The binder covers a mostly helical surface on the N-terminal MTTase domain of RimO, the ribosomal protein uS12 methylthiotransferase of Carboxydothermus hydrogenoformans. Glutamates and histidines lie among exposed leucines and isoleucines, with a short loop at one edge.

Target sequence: MKYFILSLGCTKNQADSEVIMGILESKGYVRSLNPEESDLLIVNTCGFIAAAIEESIEEILNLVHLKKPGQKILVAGCLVQREGKELAKHLPEVDLFFTPREINNLDKLLADLGE

Starting nanobody (VHH): EVQLVESGGGVVQPGGSLRLSCAASGFTFSSYYMYWYRQAAGIERELIASISSRGLTMYVKSVKGRFTISRDNSENTMYLQMNSLRAEDTGLYYCAKNENPRDYPKAIFGNYADYWGQGTLVTVSS

Co-folded model of the target and the binder:
Amino acid sequence: MKYFILSLGCTKNQADSEVIMGILESKGYVRSLNPEESDLLIVNTCGFIAAAIEESIEEILNLVHLKKPGQKILVAGCLVQREGKELAKHLPEVDLFFTPREINNLDKLLADLGE
Amino acid sequence: EVQLVESGGGVVQPGGSLRLSCAASGFTFSSYYMYWYRQAAGIERELIASISSRGLTMYVKSVKGRFTISRDNSENTMYLQMNSLRAEDTGLYYCAKNENPRDYPKAIFGNYADYWGQGTLVTVSS
């Protein structure tokens, strides 16, 4: 099982991404730099300003447009904390939204998706 | 002057199809994200679909799989192909854009646009 992760924004967001990666690798996932080869596609968003929100949505849409059957799209980060309900309405292709506080529960969240 | 002119609305039976067009002028169309909104009687306009300058599309769940947004930058025209129409799709359909070419936050979280067309009426009834 492979995962692709795109970490957007600042140093704090990078640290959260490293925790996400550690959890996935402890479950036997291997990082890939190619989203098309990956089973999990992850965007870790940072959304305190309008430009960061625009970038985050564009990168999520890039993954939505390449998504194939069997791939899962996960969206994390502070944009989810702020606007997760509205994002879900407009991004039904995203399989899981989770907040920074939910990172330590990611293994359970993945089990609920059948991973 | 920015102009957005919708066309293609009409009366169709449930299960039918319509293709809406939005003819744009007065700005560099290819540089702007474009939006379709709809308004049913007595409620606020809602964003239903968007298309980025590169052609990346976004749909609300209620229309995903039934509606297809597209653009032809050489003709300065955006389209909405609507298939499998239902009674709840009845309403005025608006083409829209913002002053900021890439303003997803305003469109999605503000449910607002700076420029609107006049709207084209779609009626789905038997």

Both chains are numbered sequentially, without an antibody numbering scheme. All structures and binding outcomes here are computed, and none is measured. Mutations are always in the binder, and each mutant is compared with the template, the best design so far.

## Position 33

What follows from changing tyrosine 33 to asparagine in CDR1? Predicted binding is improved, and this mutant becomes the template. Tyr33 hydrogen bonds to the target's Glu58, whereas Asn33 has no lasting contact, so the contacts do not explain the gain.

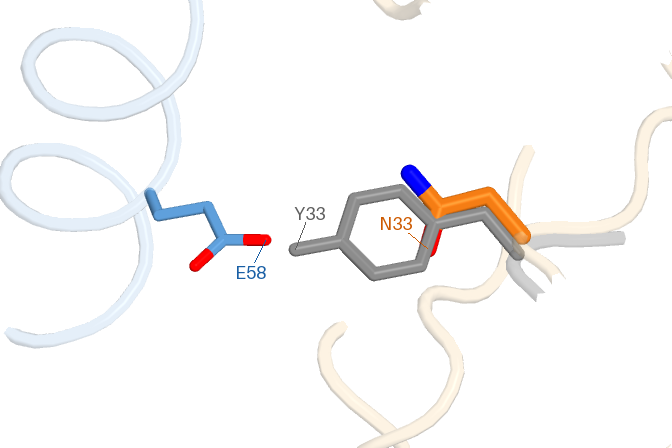
Tyrosine 33 (gray) to asparagine (orange), with the target's Glu58 in blue. These views use one predicted model apiece and draw its polar contacts as dashes; the text follows the consensus of the predictions, so the two can differ.

## Positions 52 and 57

How does CDR2 take serine 52 to asparagine with threonine 57 to serine? The pair brings a predicted gain and is carried forward. Asn52 reaches the target's Glu58 with a new hydrogen bond, while Ser57 gives up threonine's hydrogen bonds to target His65. The binder's Arg54 also replaces its Arg102 as the salt bridge partner of Glu58. Better pairing around that carboxylate may account for the gain, though neither mutation is tested alone.

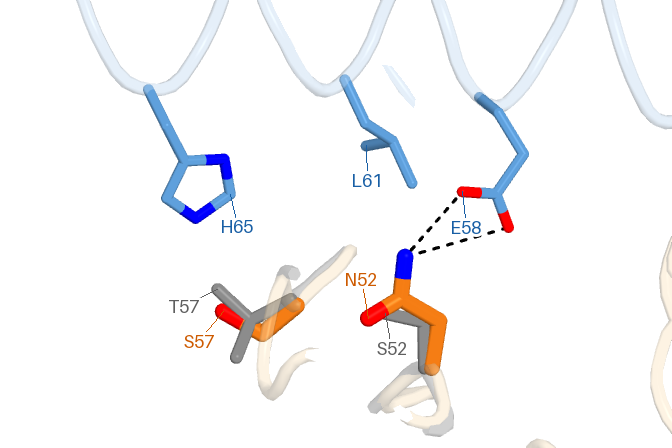
Serine 52 to asparagine and threonine 57 to serine, with target Glu58, Leu61 and His65.

## Positions 54 and 102

What about arginine 54 to leucine with arginine 102 to glycine? The predicted loss is large. Leucine cannot reproduce Arg54's salt bridge to target Glu58 or its hydrogen bond to Asn62, and the binder's Asn100 loses its bond to target Glu54. Position 102 only grazes Glu54 either way, but glycine could also loosen CDR3.

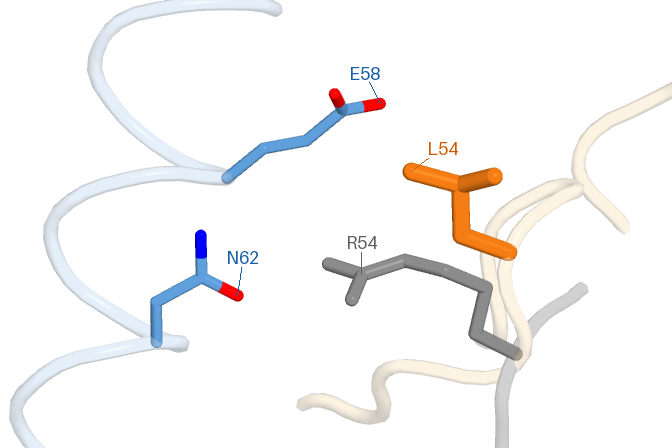
Arginine 54 to leucine, beside target Glu58 and Asn62.

## Position 54

How does arginine 54 to serine fare alone? It is predicted to diminish binding. Serine holds neither Glu58 nor Asn62 of the target, and the binder's Asn52 loses Glu58 too. Binder Arg102 resumes its salt bridge to that glutamate, apparently without making up the difference.

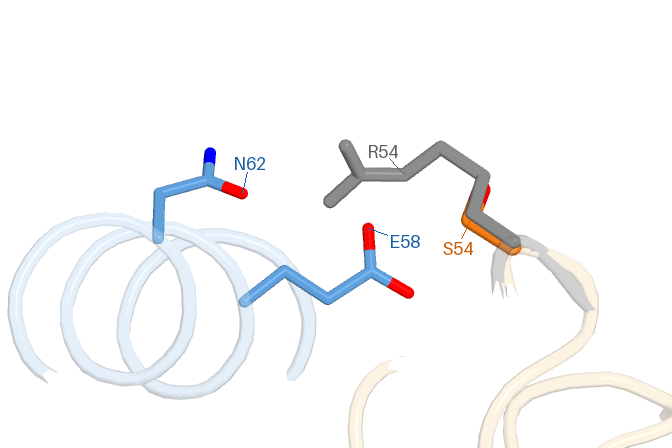
Arginine 54 to serine, beside target Glu58 and Asn62.

## Positions 100 and 109

What do asparagine 100 to leucine and phenylalanine 109 to leucine do in CDR3? Predicted binding is sharply reduced, and the mutant cannot be placed reliably. In the template, Asn100 hydrogen bonds to target Glu54, and Phe109 rests against target Ile57, Leu79, Glu83, Glu86 and Leu87. Losing either the amide or the ring could be responsible.

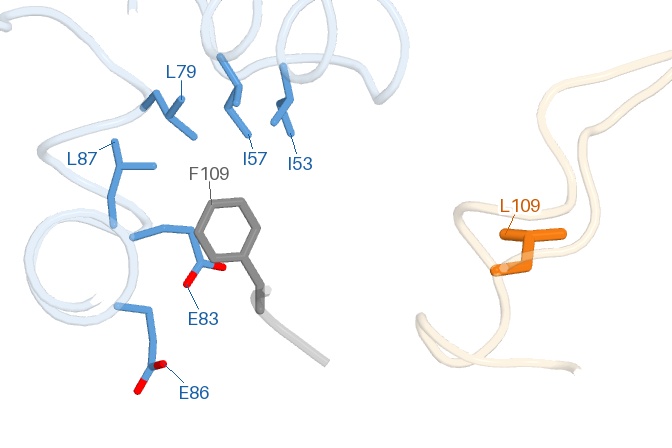
Phenylalanine 109 to leucine, laid onto the template's pose near target Ile57, Glu83 and Leu87.

## Position 108

What is the effect of isoleucine 108 to serine? A large predicted loss follows, with no dependable structure for the complex. Ile108 lies against the target's His90, and a small polar side chain probably cannot supply that nonpolar cover.

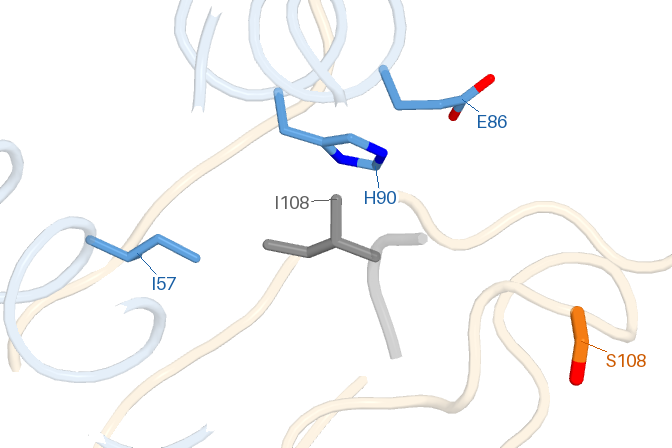
Isoleucine 108 to serine, laid onto the template's pose near target Ile57, Glu86 and His90.

## Positions 54 and 108

How does arginine 54 to glycine combine with isoleucine 108 to leucine? Predicted binding is reduced. Leu108 still meets the target's His90, but Gly54 leaves target Glu58 and Asn62, and binder Asn100 loses its bond to target Glu54. Given the serine mutant at 54, the missing arginine is a plausible cause.

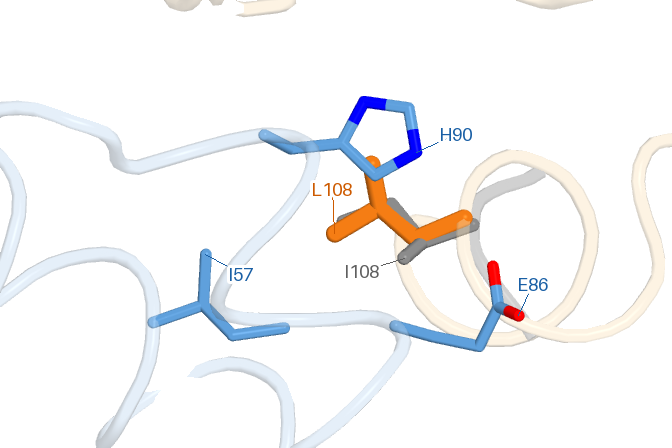
Isoleucine 108 to leucine, with target Ile57, Glu86 and His90.

## Positions 33 and 109

What comes of asparagine 33 to tyrosine with phenylalanine 109 to isoleucine? Together they are predicted to boost binding, making this the new template. The restored Tyr33 hydrogen bonds to target Glu54 and Glu58, while Ile109 keeps only Glu83 of phenylalanine's target partners.

CDR3 contacts shift as well: Arg102 and Tyr104 settle against target Glu54, and Pro105 against target Ala50. Binder Asp103 no longer sits close to the like charge of Glu54, although Asn100 loses its bond there and Tyr104 leaves target Leu61. A better fit around Glu54 may outweigh these losses, but neither mutation can be credited separately.

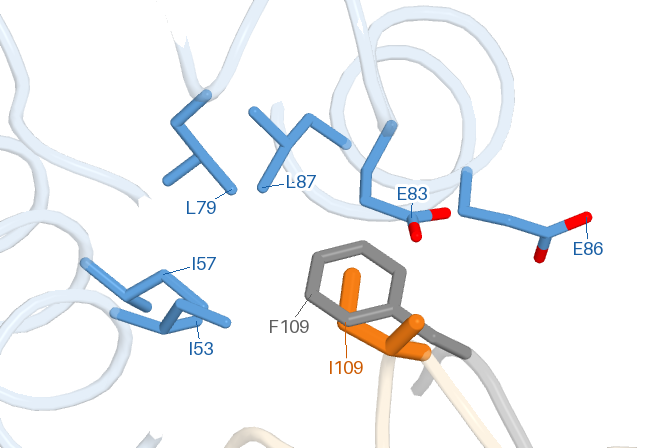
Phenylalanine 109 to isoleucine, among target Ile57, Leu79, Glu83, Glu86 and Leu87.

## Position 108 again

What does isoleucine 108 to leucine do alone in this template? Predicted binding is greatly reduced, and the binder's placement becomes uncertain. Ile108 now touches both Ile57 and His90 of the target, so its branching may matter. Leucine keeps the His90 contact in the earlier background, which suggests that its fit depends on its neighbors.

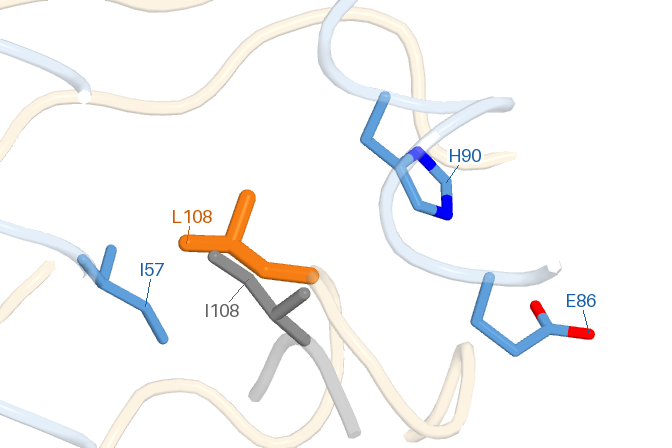
Isoleucine 108 to leucine, near target Ile57, Glu86 and His90.

## Positions 56 and 59

What about leucine 56 to phenylalanine with tyrosine 59 to phenylalanine? The result is a large predicted loss, without a trustworthy pose. Leu56 nestles against target Leu61 and His65, where a ring may be too bulky. Tyr59 only brushes the target, but a role for its hydroxyl cannot be excluded.

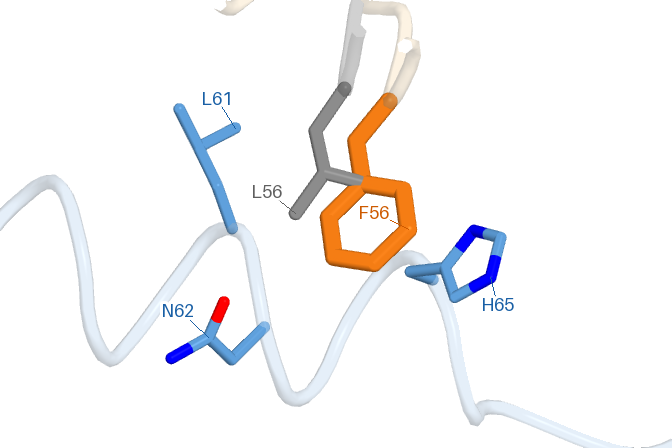
Leucine 56 to phenylalanine, facing target Leu61, Asn62 and His65.

## Positions 52 and 56

How do asparagine 52 to histidine and leucine 56 to isoleucine fare? They are predicted to diminish binding greatly, and no clear arrangement emerges. Histidine may miss Asn52's hydrogen bond to target Glu58, or isoleucine, branching nearer the backbone, may fit poorly against target Leu61 and His65.

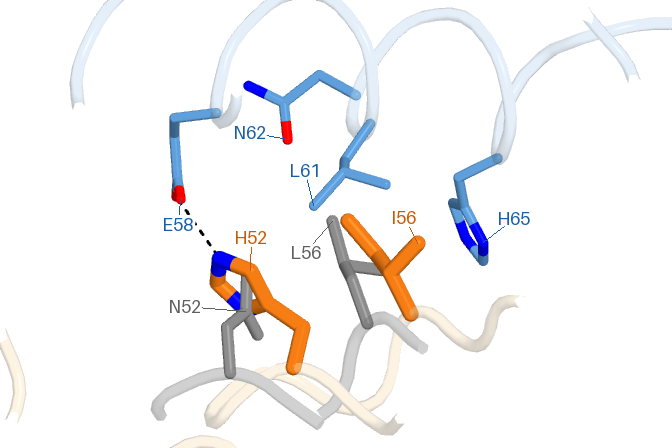
Asparagine 52 to histidine and leucine 56 to isoleucine, with target Glu58, Leu61 and His65.

## Positions 104 and 109

What follows from tyrosine 104 to methionine with isoleucine 109 to lysine? Predicted binding is much reduced, leaving the new contacts unknown. The template's Tyr104 lies on target Glu54 and Ile57, and its Ile109 on target Glu83. Lysine could in principle pair with that glutamate, but these flexible replacements may pack less well.

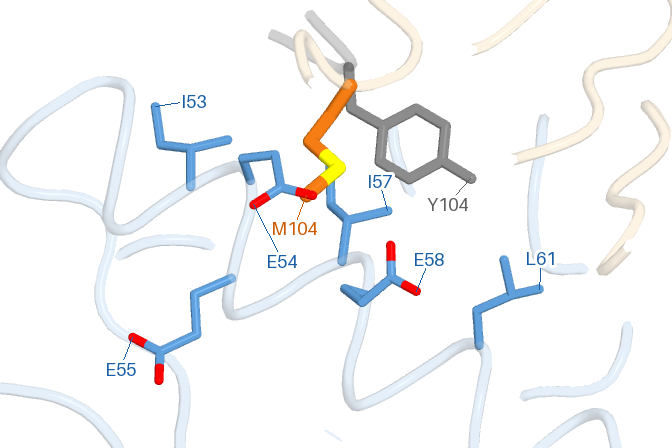
Tyrosine 104 to methionine, laid onto the template's pose near target Glu54 and Ile57.

## Position 33 again

What does tyrosine 33 to lysine do? It causes a large predicted loss, and the complex is poorly defined. Tyr33 hydrogen bonds to target Glu54 and Glu58 and leans on Glu54. In this template, a complementary charge seems no substitute for that geometry.

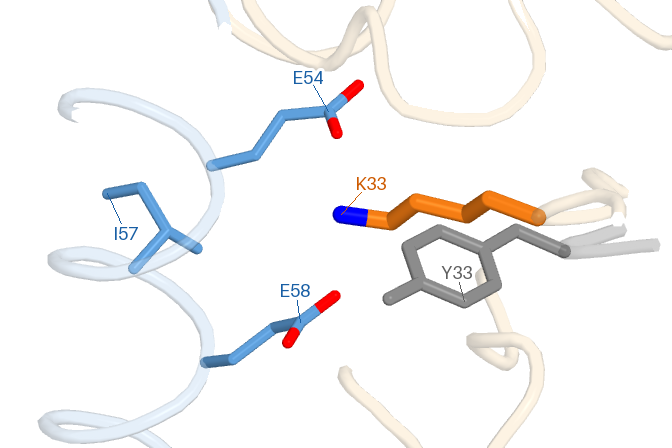
Tyrosine 33 to lysine, with target Glu54, Ile57 and Glu58.

## Position 109

How does isoleucine 109 to histidine fare? Predicted binding is strongly reduced, with no reliable placement. Ile109 contacts target Glu83, and the larger phenylalanine also fits here in earlier templates, so polarity is a likelier problem than size.

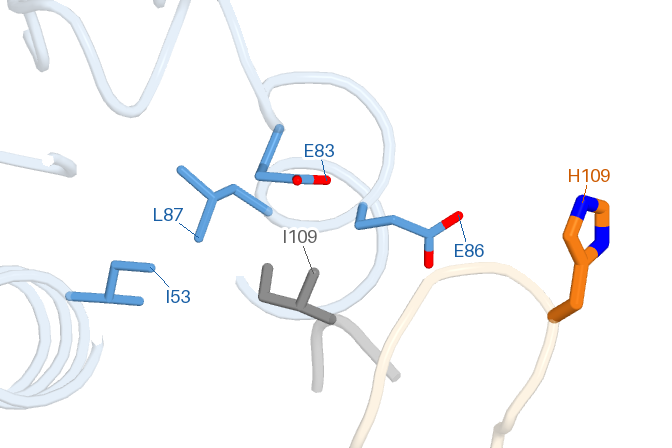
Isoleucine 109 to histidine, laid onto the template's pose near target Glu83, Glu86 and Leu87.

## Position 59

What comes of tyrosine 59 to lysine? There is a predicted loss. Both side chains merely skim target Lys89, His90 and Pro92, yet binder Tyr33 loses its hydrogen bond to target Glu54, and binder Tyr104 its packing there. The effect may therefore be indirect.

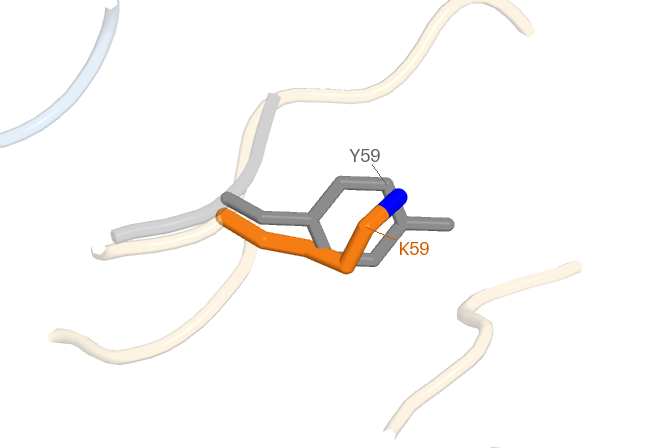
Tyrosine 59 to lysine, with no target residue close enough to draw.

## Position 57

What about serine 57 to glutamine? It is predicted to diminish binding severely, leaving the pose in doubt. Ser57 hardly reaches target Leu61, so its contacts explain little, though a longer side chain may lack room.

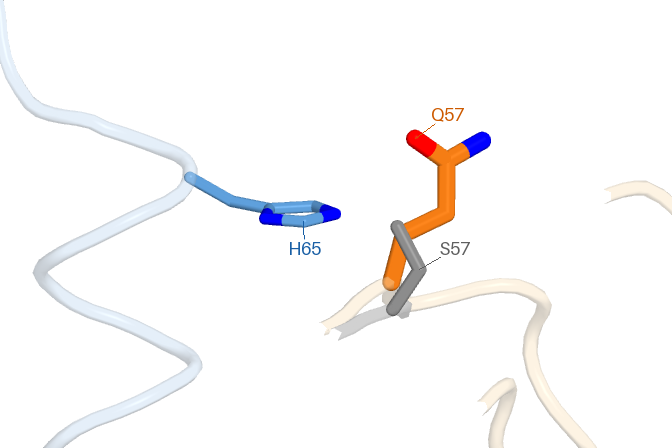
Serine 57 to glutamine, beside target His65.

## Positions 57 and 104

How does serine 57 to asparagine combine with tyrosine 104 to tryptophan? The predicted loss is large, and no convincing complex forms in the model. Both mutations add bulk, which could crowd target Leu61 near position 57 or upset the packing of position 104 on target Glu54 and Ile57.

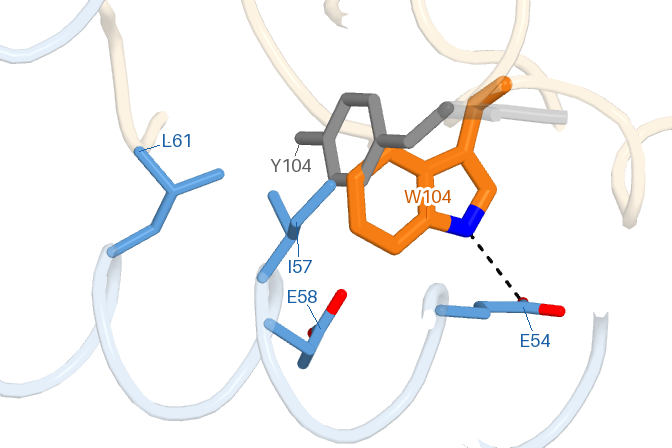
Tyrosine 104 to tryptophan, among target Glu54, Ile57, Glu58 and Leu61.

## Positions 102 and 108

What do arginine 102 to tyrosine and isoleucine 108 to leucine do together? Predicted binding is greatly reduced, and the interface cannot be read with confidence. The template's Arg102 rests on target Glu54, and its Ile108 on target Ile57 and His90. Leu108 alone already gives a large predicted loss, so the tyrosine's effect remains unknown.

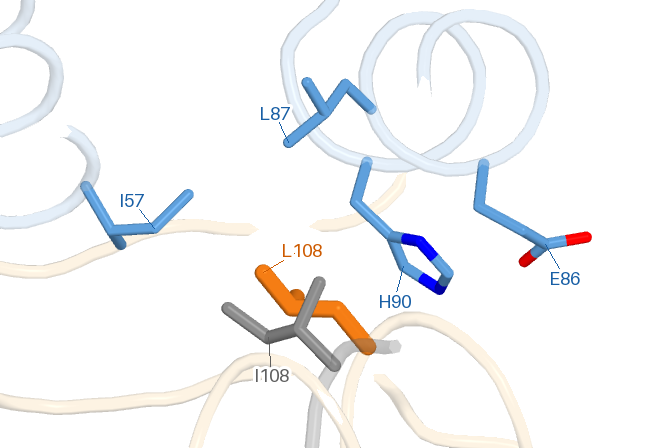
Isoleucine 108 to leucine, with target Ile57, Glu86, Leu87 and His90.

## What the target wants

The best design overall is the template formed by asparagine 33 to tyrosine with phenylalanine 109 to isoleucine. It differs from the start by Asn52, Ser57 and Ile109, and its predicted binding is greatly improved.

Final sequence: EVQLVESGGGVVQPGGSLRLSCAASGFTFSSYYMYWYRQAAGIERELIASINSRGLSMYVKSVKGRFTISRDNSENTMYLQMNSLRAEDTGLYYCAKNENPRDYPKAIIGNYADYWGQGTLVTVSS

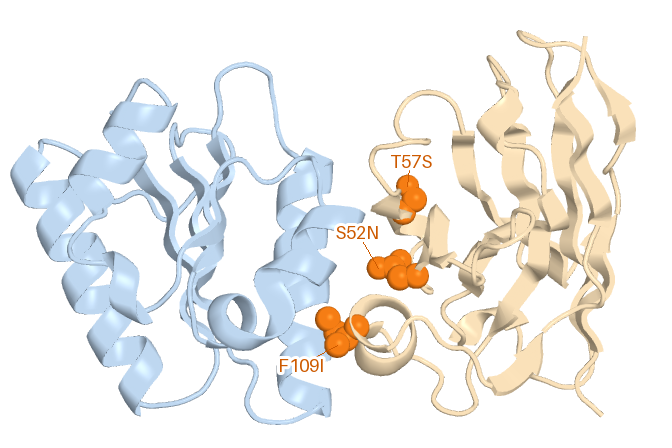
The final complex, with the target pale blue, the binder pale orange and side chains that differ from the start as orange spheres.

The predictions favor well-placed polar partners for the target's Glu54 and Glu58. The binder supplies Asn52 and Arg54, the latter also bonding to target Asn62, along with Tyr33, whose value seems to depend on its background. At the edge, framework Lys64 forms a salt bridge with target Glu93.

They also favor closely fitted nonpolar packing: binder Leu56 on target Leu61 and His65, Tyr104 on target Glu54 and Ile57, Ile108 on target Ile57 and His90, and Ile109 on target Glu83. The binder's Leu47, Met58, Val60 and Pro105 add packing but are never varied.

In the binder, the predictions argue against removing Arg54, lengthening Ser57 to glutamine, putting polar residues at 108 or 109, or placing lysine at 33 or 59. Even leucine for Ile108 is disfavored, which suggests that this surface selects for shape as well as chemistry.